Nanobody variants against a Mycoplasmatota thiol peroxidase

The target is a thiol peroxidase from Mycoplasmatota, a type of enzyme that reduces peroxides.

Target sequence: MKKLLFGEREVTSNGDEVKLGTVINLRGVKAGTFDESKPVLKNDYTVFTTLPSIDTRVCDLQILRLAEISKEYAEFNYVSFSLDLPTALASYLTEHQVGEIQMFSDYLDKKVSKETNLLVNELQLMNRSVFILDKDNKVVYKQINKQIRENIDFERLVEAMEKISK

Starting nanobody (VHH, 120 residues): DVQLVESGGGLVQAGGSLRLSCAASGFTLSDYRTYWGRQAPGKGREWVSGIFAGLSFAAYASSVKGRFTISRDNAKNTLYLQMNNLKPEDTALYYCARAVRIGRRTEAYWGQGTQVTVSS

A model of the two together, with the target as the first chain:
């Protein structure tokens, strides 16, 4: 288990950070549906992001920034996972423009949360992260927060995307 | 015809400053993903900084963050790179580029570049 911070509160993840080259099995319940499905991956690389709860200010900013990026870097797939109910994600989508992001809930069995070691044991929420996955869903870039409430560093993400999109 | 013409390069001592310009013609800069890149002798091309109509922020390579500032003048259709606190490792051919998506790939159209040489 890995120590994390939620503000001043010490919490733990369900395991050590996944390594580069790890295969991520992206499957969850798409916003506004009730059945498990896979994201539609029409491009070779995927920006895979996770967040604790969609209805917080830091998560809202994360989705806003990634939505902007998704419009500029349309050569990537964009997938968001959280433990929010699919109906909460659907409500978010009626109020917000999310660009090309496909939003999924991991609420049924927490499979993605557990397999990626992004489950925060004490909160039963996902840690904040962003990954780039290749065409085989292998991790080629990762940014996993130690302080859950901190923003994603989007400049480092864009730098990584530029190196890949060449 | 699409053209990108870089200027403002030269020889400067370490710690100095230069301002690069990239005049675009044949297209509107703000309609495309545009950026500065550089190529040092014997090395591959390195992305330096980008500014895009669809992003609310400019982005910088970690090697130049805090020293370089990208800007765009839409009225002049010109992209700029203000380079401060220059270091010998910044020595390179600097070029501006327009990214064009072709299917699943991104290809760049770029200018001939302007040489920046930083002496110690």
């Amino acid at each position: 288990m890995k120590k994390l911070l939620f503000g001043e509160r010490e919490v733990t993840s369900n395991g050590d950070e996944v390594k580069l080259g790890t295969v991520i099995n992206l499957r969850g319940v798409k916003a506004g549906t009730f059945d498990e499905s896979k994201p539609v991956l029409k491009n070779d690389y995927t920006v895979f992001t996770t967040l604790p709860s969609i209805d917080t200010r830091v998560c809202d900013l994360q989705i806003l920034r990634l939505a902007e990026i998704s419009k500029e870097y349309a050569e990537f797939n964009y997938v968001s996972f959280s433990l929010d109910l699919p109906t909460a994600l659907a409500s978010y989508l009626t109020e917000h423009q999310v660009g090309e992001i496909q939003m999924f809930s991991d609420y049924l069995d927490k499979k993605v949360s557990k397999e990626t070691n992004l489950l925060v044991n004490e909160l039963q929420l996902m840690n904040r992260s962003v990954f780039i996955l290749d065409k085989d869903n292998k991790v080629v870039y990762k940014q996993i927060n130690k302080q859950i409430r901190e923003n994603i560093d989007f400049e480092r993400l864009v730098e990584a995307m530029e190196k890949i999109s060449k | 015809d699409v053209q990108l013409v870089e200027s403002g390069g030269g020889l400067v001592q370490a710690g100095g400053s230069l301002r690069l310009s990239c005049a675009a013609s044949g297209f509107t800069l703000s309609d495309y993903r545009t950026y500065w890149g550089r190529q040092a002798p014997g090395k591959g091309r390195e992305w330096v900084s980008g500014i895009f109509a669809g992003l609310s922020f400019a982005a910088y390579a970690s090697s130049v963050k805090g020293r370089f500032t990208i800007s765009r003048d839409n009225a002049k259709n010109t992209l700029y790179l203000q380079m401060n606190n220059l270091k010998p490792e910044d020595t390179a051919l600097y070029y501006c580029a327009r990214a064009v998506r072709i299917g699943r790939r991104t290809e760049a159209y770029w200018g001939q570049g302007t040489q920046v040489t930083v002496s110690s």

The site covers two helical stretches of the target, Arg65 to Glu72 and Phe154 to Glu162, along with loop residues that include Lys42, Asn43 and Tyr73 to Glu75. It is rich in glutamates, interspersed with the hydrophobic side chains of Ile69, Tyr73, Phe154 and Val158. The starting binder meets it with all three CDR loops and part of the framework. Numbering runs sequentially along each chain and follows no antibody scheme.

Nothing here is measured: all structures and outcomes are computed. Each design is compared with the template, the best binder so far, and every mutation is in the binder.

1. When glutamate in place of Ala59 is introduced into the template, predicted binding is greatly weakened. This CDR2 alanine rests against the target's Val158, and the variant cannot be placed reliably. A likely reason is that a larger, charged side chain fits poorly on a hydrophobic spot near the target's Glu155. Ala59 stays.

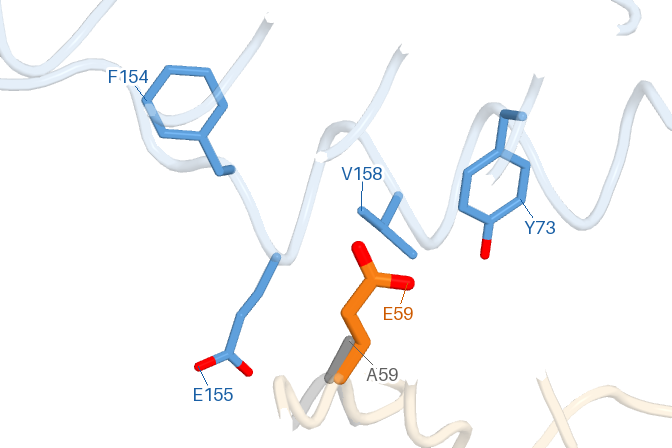
Glutamate (orange) in place of Ala59 (gray), laid onto the template's pose, with target residues Tyr73, Phe154, Glu155 and Val158 in blue. In every panel, a dashed line is a polar contact in that particular model; the discussion ignores those that don't recur across predictions.

2. Where isoleucine is put in place of Arg33, the binder's computed affinity drops steeply. From CDR1, the arginine hydrogen-bonds to the target's Glu72 backbone, lies against Tyr73 and forms a salt bridge with Glu75. No dependable complex emerges with isoleucine, whose side chain can form neither hydrogen bonds nor salt bridges. The template is unchanged.

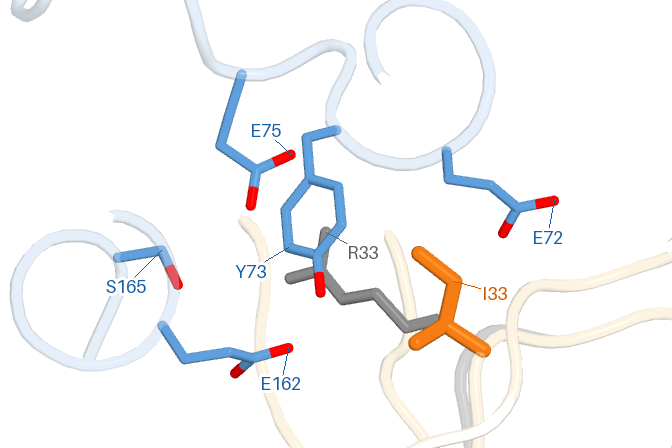
Isoleucine in place of Arg33, overlaid on the template's pose, with target residues Glu72, Tyr73, Glu75 and Glu162.

3. For the variant with asparagine in place of Arg33, the predicted strength of binding shrinks sharply. Its position on the target is uncertain. Polarity alone appears insufficient, perhaps because asparagine is too short and lacks the charge to pair with the target's Glu75. Arg33 is kept.

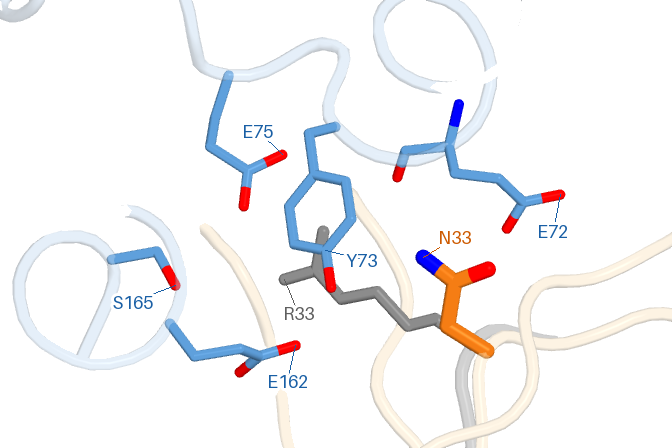
Asparagine in place of Arg33, overlaid on the template's pose, with target residues Glu72, Tyr73, Glu75 and Ser165.

4. With histidine in place of Arg104, modelled engagement with the target likely remains steady. The CDR3 arginine forms a salt bridge with the target's Asp44, whereas histidine only grazes Lys42 and Asn43. Elsewhere, the binder's Ala53 gains a backbone hydrogen bond to target Glu72, while its Arg45 and Ser56 lose hydrogen bonds to target Lys166 and Glu68, respectively. The salt bridge seems dispensable here, but the mutation offers no advantage and is set aside.

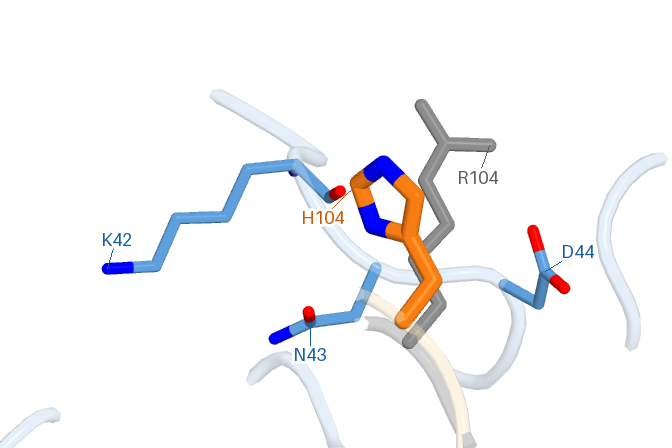
Histidine in place of Arg104, with target residues Lys42, Asn43 and Asp44.

5. When aspartate goes into the template in place of Ser56, binding is predicted to be much weaker. The CDR2 serine hydrogen-bonds to the target's Arg65 and Glu68, and the variant has no trustworthy bound arrangement. Aspartate could in principle pair with Arg65, but repulsion from Glu68 may outweigh that. Ser56 stays.

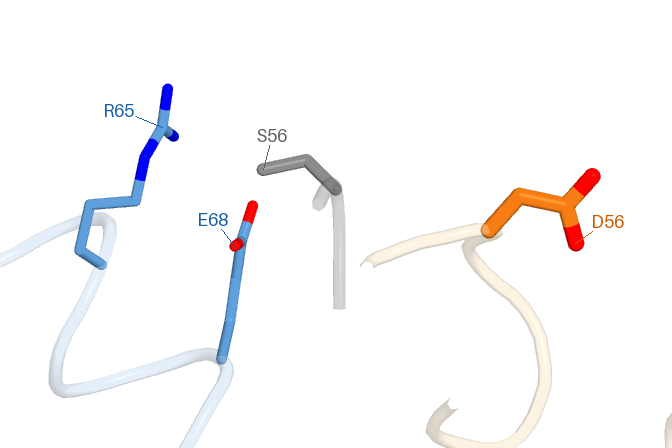
Aspartate in place of Ser56, laid onto the template's pose, with target residues Arg65 and Glu68.

6. Where phenylalanine stands in place of Ala59, expected affinity falls a long way. Alanine's fit against the target's Val158 gives way to a complex that cannot be modelled with confidence. Since an acidic and an aromatic replacement both fare badly, limited room is the simplest inference. The template keeps its alanine.

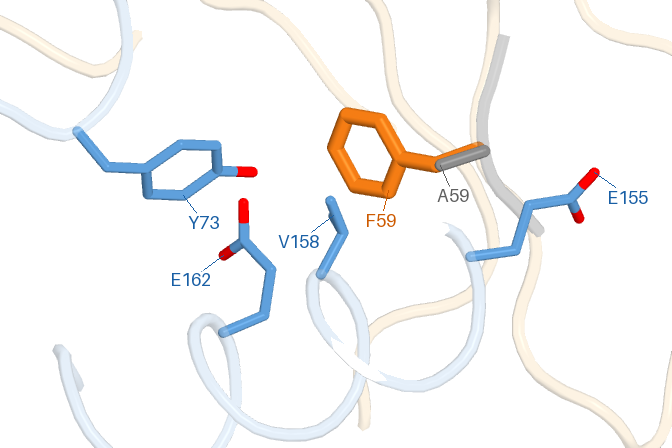
Phenylalanine in place of Ala59, laid onto the template's pose, with target residues Tyr73, Glu155, Val158 and Glu162.

7. For the design with asparagine in place of Arg101, the computed strength of binding grows greatly. The CDR3 arginine hydrogen-bonds to the target's Ala74 backbone and leans on Ala74 and Glu75. Asparagine stays against Ala74 but bonds to the Glu72 backbone instead. The binder also gains hydrogen bonds from its Ala53 backbone to target Glu72 and from its Ser62 to target Glu159, and its Arg104 settles against target Lys42. In exchange, its Ser56 lets go of target Glu68 and its Phe57 leaves target Phe154. A short amide may suit the exposed backbone at this helix end better than a long cation does. This design becomes the template.

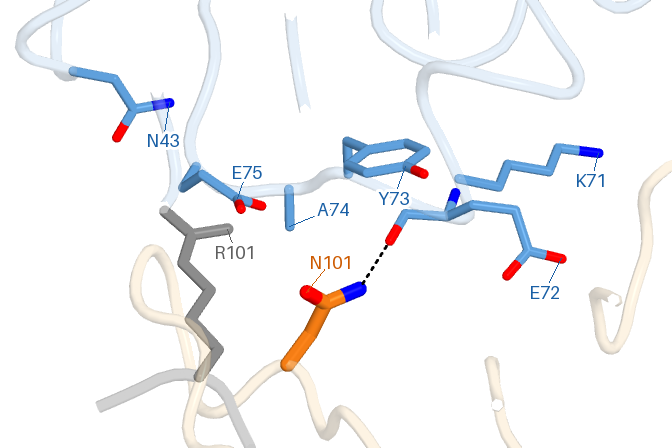
Asparagine in place of Arg101, with target residues Asn43 and Lys71 through Glu75.

8. With phenylalanine in place of Arg33, predicted engagement likely fades severely. In the new template, the arginine still lies against the target's Tyr73, but its salt bridge is with Glu162. An aromatic ring might preserve the packing, yet the variant finds no reliable placement, which suggests that the charge matters. The mutation is dropped.

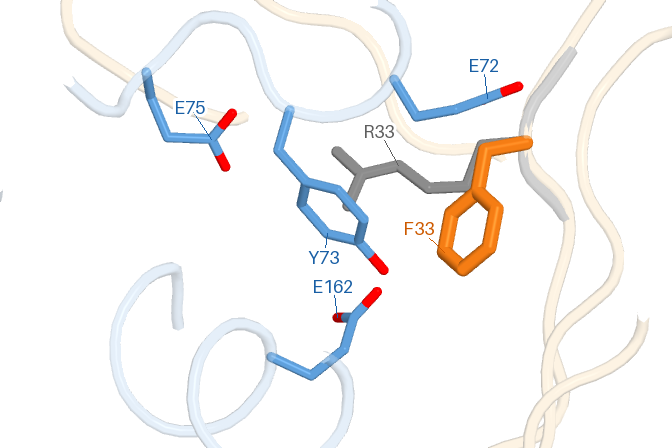
Phenylalanine in place of Arg33, overlaid on the template's pose, with target residues Glu72, Tyr73, Glu75 and Glu162.

9. When asparagine is introduced in place of Gly54, computed binding is left essentially unchanged. This CDR2 position keeps its backbone hydrogen bond to the target's Glu72, and the new side chain bonds to Glu72 too while resting against it and Lys71. The binder's Phe57 also regains target Phe154. Added contacts evidently need not improve a design, and Gly54 remains.

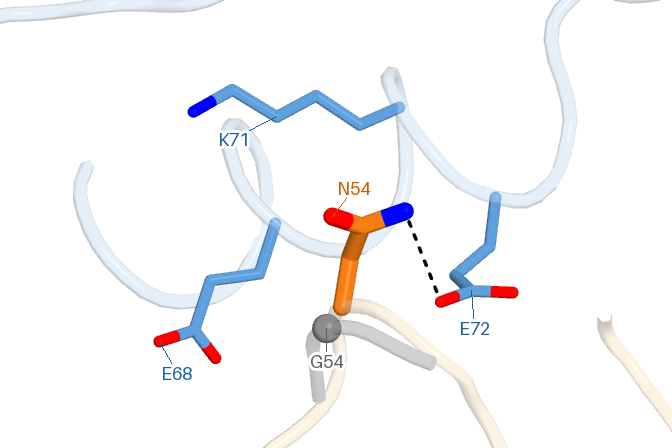
Asparagine in place of Gly54, with target residues Glu68, Lys71 and Glu72.

10. Where asparagine is put in place of Arg33, now alongside Asn101, modelled affinity plunges. Without the arginine that meets the target's Tyr73 and Glu162, the complex is again poorly defined. The change in CDR3 has apparently not eased the dependence on Arg33, which stays.

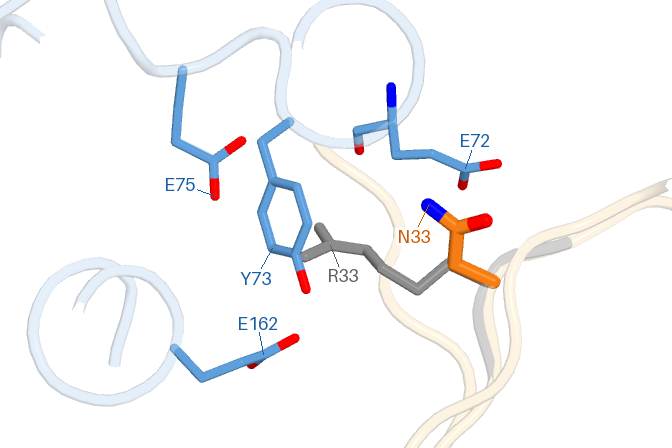
Asparagine in place of Arg33, laid onto the template's pose, with target residues Glu72, Tyr73, Glu75 and Glu162.

11. For the variant with valine in place of Arg33, the expected strength of binding shrinks drastically, and no convincing bound structure results. Valine is short, branched and neutral, so it probably struggles to cover the target's Tyr73 and cannot pair with Glu162. The template stands.

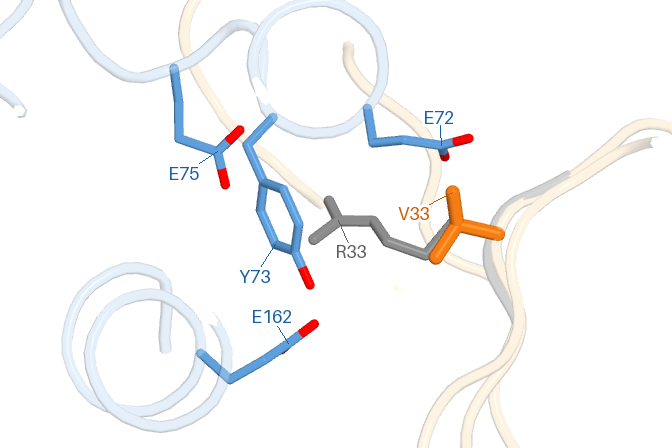
Valine in place of Arg33, laid onto the template's pose, with target residues Glu72, Tyr73, Glu75 and Glu162.

12. With glutamate in place of Arg33, engagement is predicted to fade sharply. The variant cannot be positioned with any certainty. Reversing the charge removes the partner of the target's Glu162 and presumably adds repulsion from it and from nearby Glu72 and Glu75. Arg33 is retained.

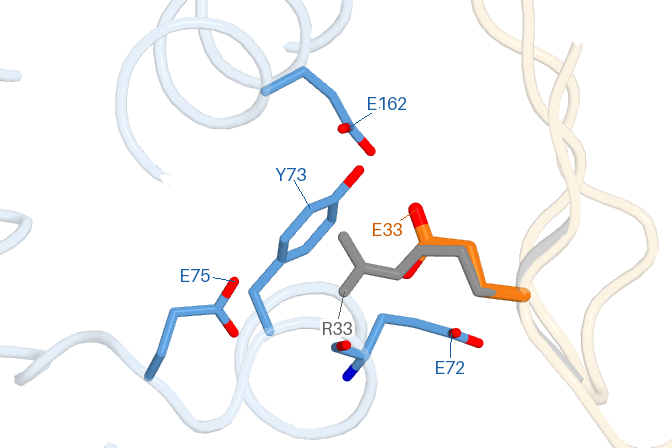
Glutamate in place of Arg33, overlaid on the template's pose, with target residues Glu72, Tyr73, Glu75 and Glu162.

13. When leucine enters the template in place of Gly103, predicted binding is weakened. Either residue at this CDR3 position only brushes the target's Ala74. Elsewhere, the binder's Arg33, Phe52 and Ala59 gain packing against target Glu72, Ile69 and Glu155, respectively. Its Gly54 loses the backbone hydrogen bond to target Glu72, and its Leu55 comes away from target Ile69 and Glu72. These mixed changes do not explain the outcome, though the loop may need glycine's flexibility. Gly103 stays.

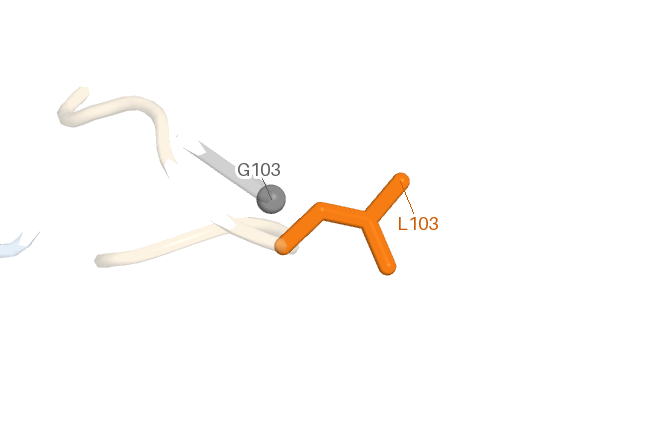
Leucine in place of Gly103, with no target residue near enough to be drawn.

14. Where isoleucine is put in place of Ala58, the binder's computed affinity climbs. Both residues make only glancing contact with the target's Glu155, so the effect is probably indirect, perhaps through the seating of CDR2. The binder's Arg33 gains packing and a salt bridge with target Glu72, and its Phe52 meets target Ile69. Its Gly54 and Leu55 lose the same contacts as in design 13. The new salt bridge is one difference between these two designs and may contribute. Ile58 is carried forward with Asn101.

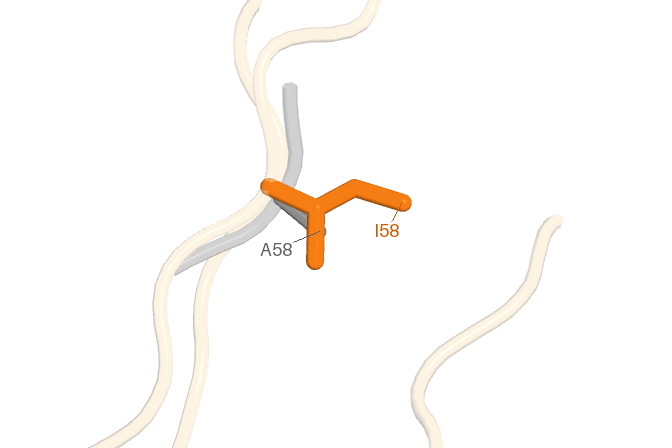
Isoleucine in place of Ala58, with no target residue near enough to be drawn.

15. For the design with valine in place of Arg104, the predicted strength of binding shrinks greatly. In this template, the arginine lies along the target's Lys42 and Asn43 and hydrogen-bonds to Asn43. Valine merely skims those residues, Ala74 and Glu75. The binder's Arg33 also loses a hydrogen bond to target Tyr73, although its Phe57 gains contact with target Val158. Histidine makes little contact either, yet is tolerated on the starting template, so the cause may be valine's branched, nonpolar side chain or a greater reliance on Arg104 in the present template. Arg104 is kept.

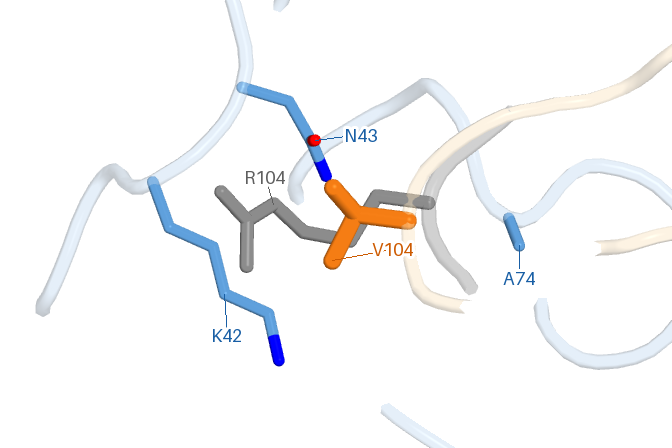
Valine in place of Arg104, with target residues Lys42, Asn43 and Ala74.

16. With glycine in place of Leu55, modelled engagement with the target likely intensifies. By now the leucine rests only on the target's Glu68, a poor partner for a hydrophobic side chain. Glycine makes no lasting contact, but the binder's neighbouring Ser56 gains a backbone hydrogen bond to target Arg65. Less bulk and more backbone freedom may let CDR2 settle better against the helix. This design becomes the template.

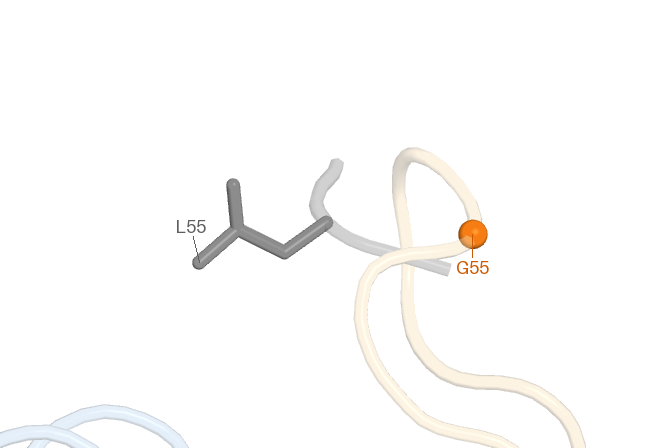
Glycine in place of Leu55, with the old binder laid onto the new pose and no target residue near enough to be drawn.

17. When threonine is introduced in place of Arg105, predicted binding is about the same. Neither residue at this CDR3 position holds a consistent contact with the target, which suggests that positive charge adds little without a partner. The template keeps Arg105.

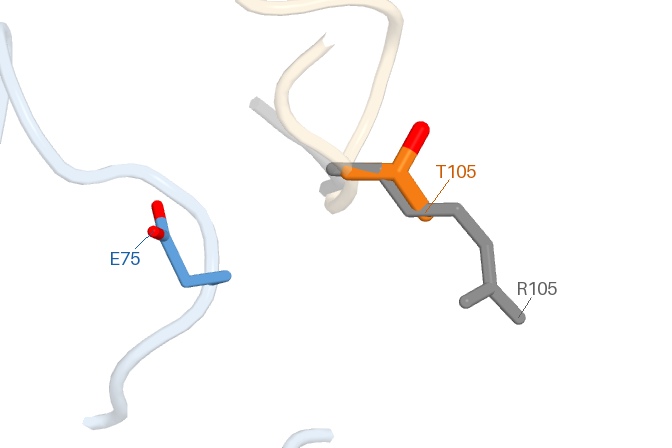
Threonine in place of Arg105, with target residue Glu75.

18. Where tyrosine stands in place of Phe57, expected affinity is preserved. The CDR2 phenylalanine sits against the target's Arg65, Phe154 and Glu155. Tyrosine keeps the Arg65 contact and trades the remaining packing for a hydrogen bond to the Glu155 backbone, apparently an even exchange. Phe57 stays.

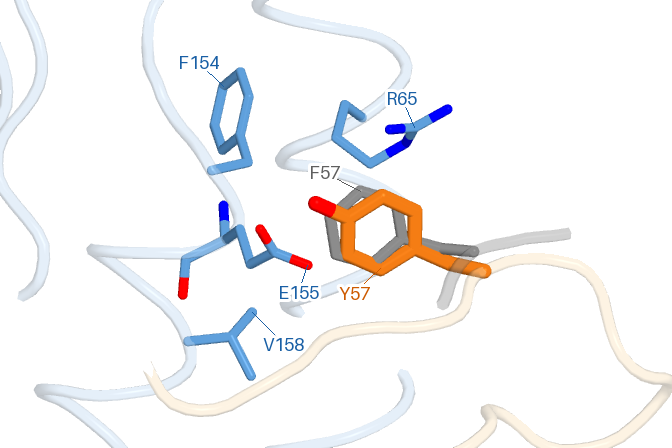
Tyrosine in place of Phe57, with target residues Arg65, Phe154, Glu155 and Val158.

The highest-ranked binder is design 16, with asparagine in place of Arg101, isoleucine in place of Ala58 and glycine in place of Leu55. Its interface is modelled with confidence, and it is predicted to bind far better than the starting nanobody.

Final sequence: DVQLVESGGGLVQAGGSLRLSCAASGFTLSDYRTYWGRQAPGKGREWVSGIFAGGSFIAYASSVKGRFTISRDNAKNTLYLQMNNLKPEDTALYYCARAVNIGRRTEAYWGQGTQVTVSS

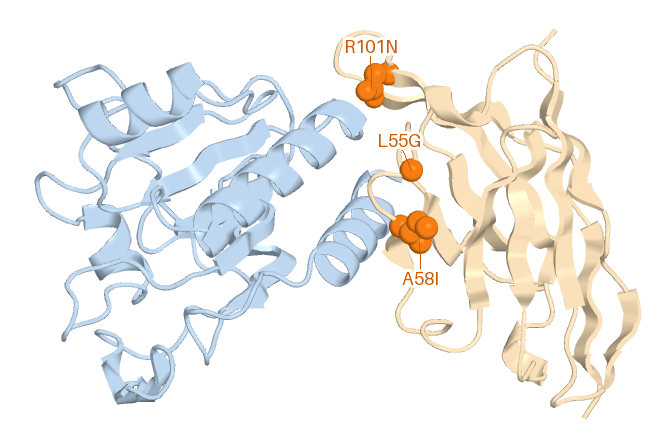
The whole final complex, with the target in pale blue, the binder in pale orange and the side chains that differ from the start as orange spheres.

Against this target, the predictions favor an arginine at binder position 33, where in the final design it lies against the target's Tyr73 and pairs with Glu72 and Glu162. They also favor a small residue at 59, facing target Val158, and serine over aspartate at 56, beside target Arg65 and Glu68. In CDR3 they prefer a short amide at 101, which in the final model bonds to the target's Lys71 backbone, along with glycine at 103 and an arginine at 104 that reaches target Lys42 and Asn43. Isoleucine at 58 and glycine at 55 appear to help indirectly, and either phenylalanine or tyrosine serves at 57.

Other parts of the modelled interface are untested by mutation. The binder's Trp47 and Phe52 cover the target's Val158, Ile69 and Tyr73 between them, and its framework residues Tyr60, Ser62 and Lys65 make polar contacts along the target's Glu155 to Glu159.

The changes to avoid, by these predictions, are replacing the binder's Arg33, enlarging Ala59, adding acidic side chains beside the target's glutamates, and putting leucine at 103 or valine at 104. Although the site is acidic, positive charge is favored only in particular places: arginine is preferred at 33, makes little difference at 105 and is outdone by asparagine at 101.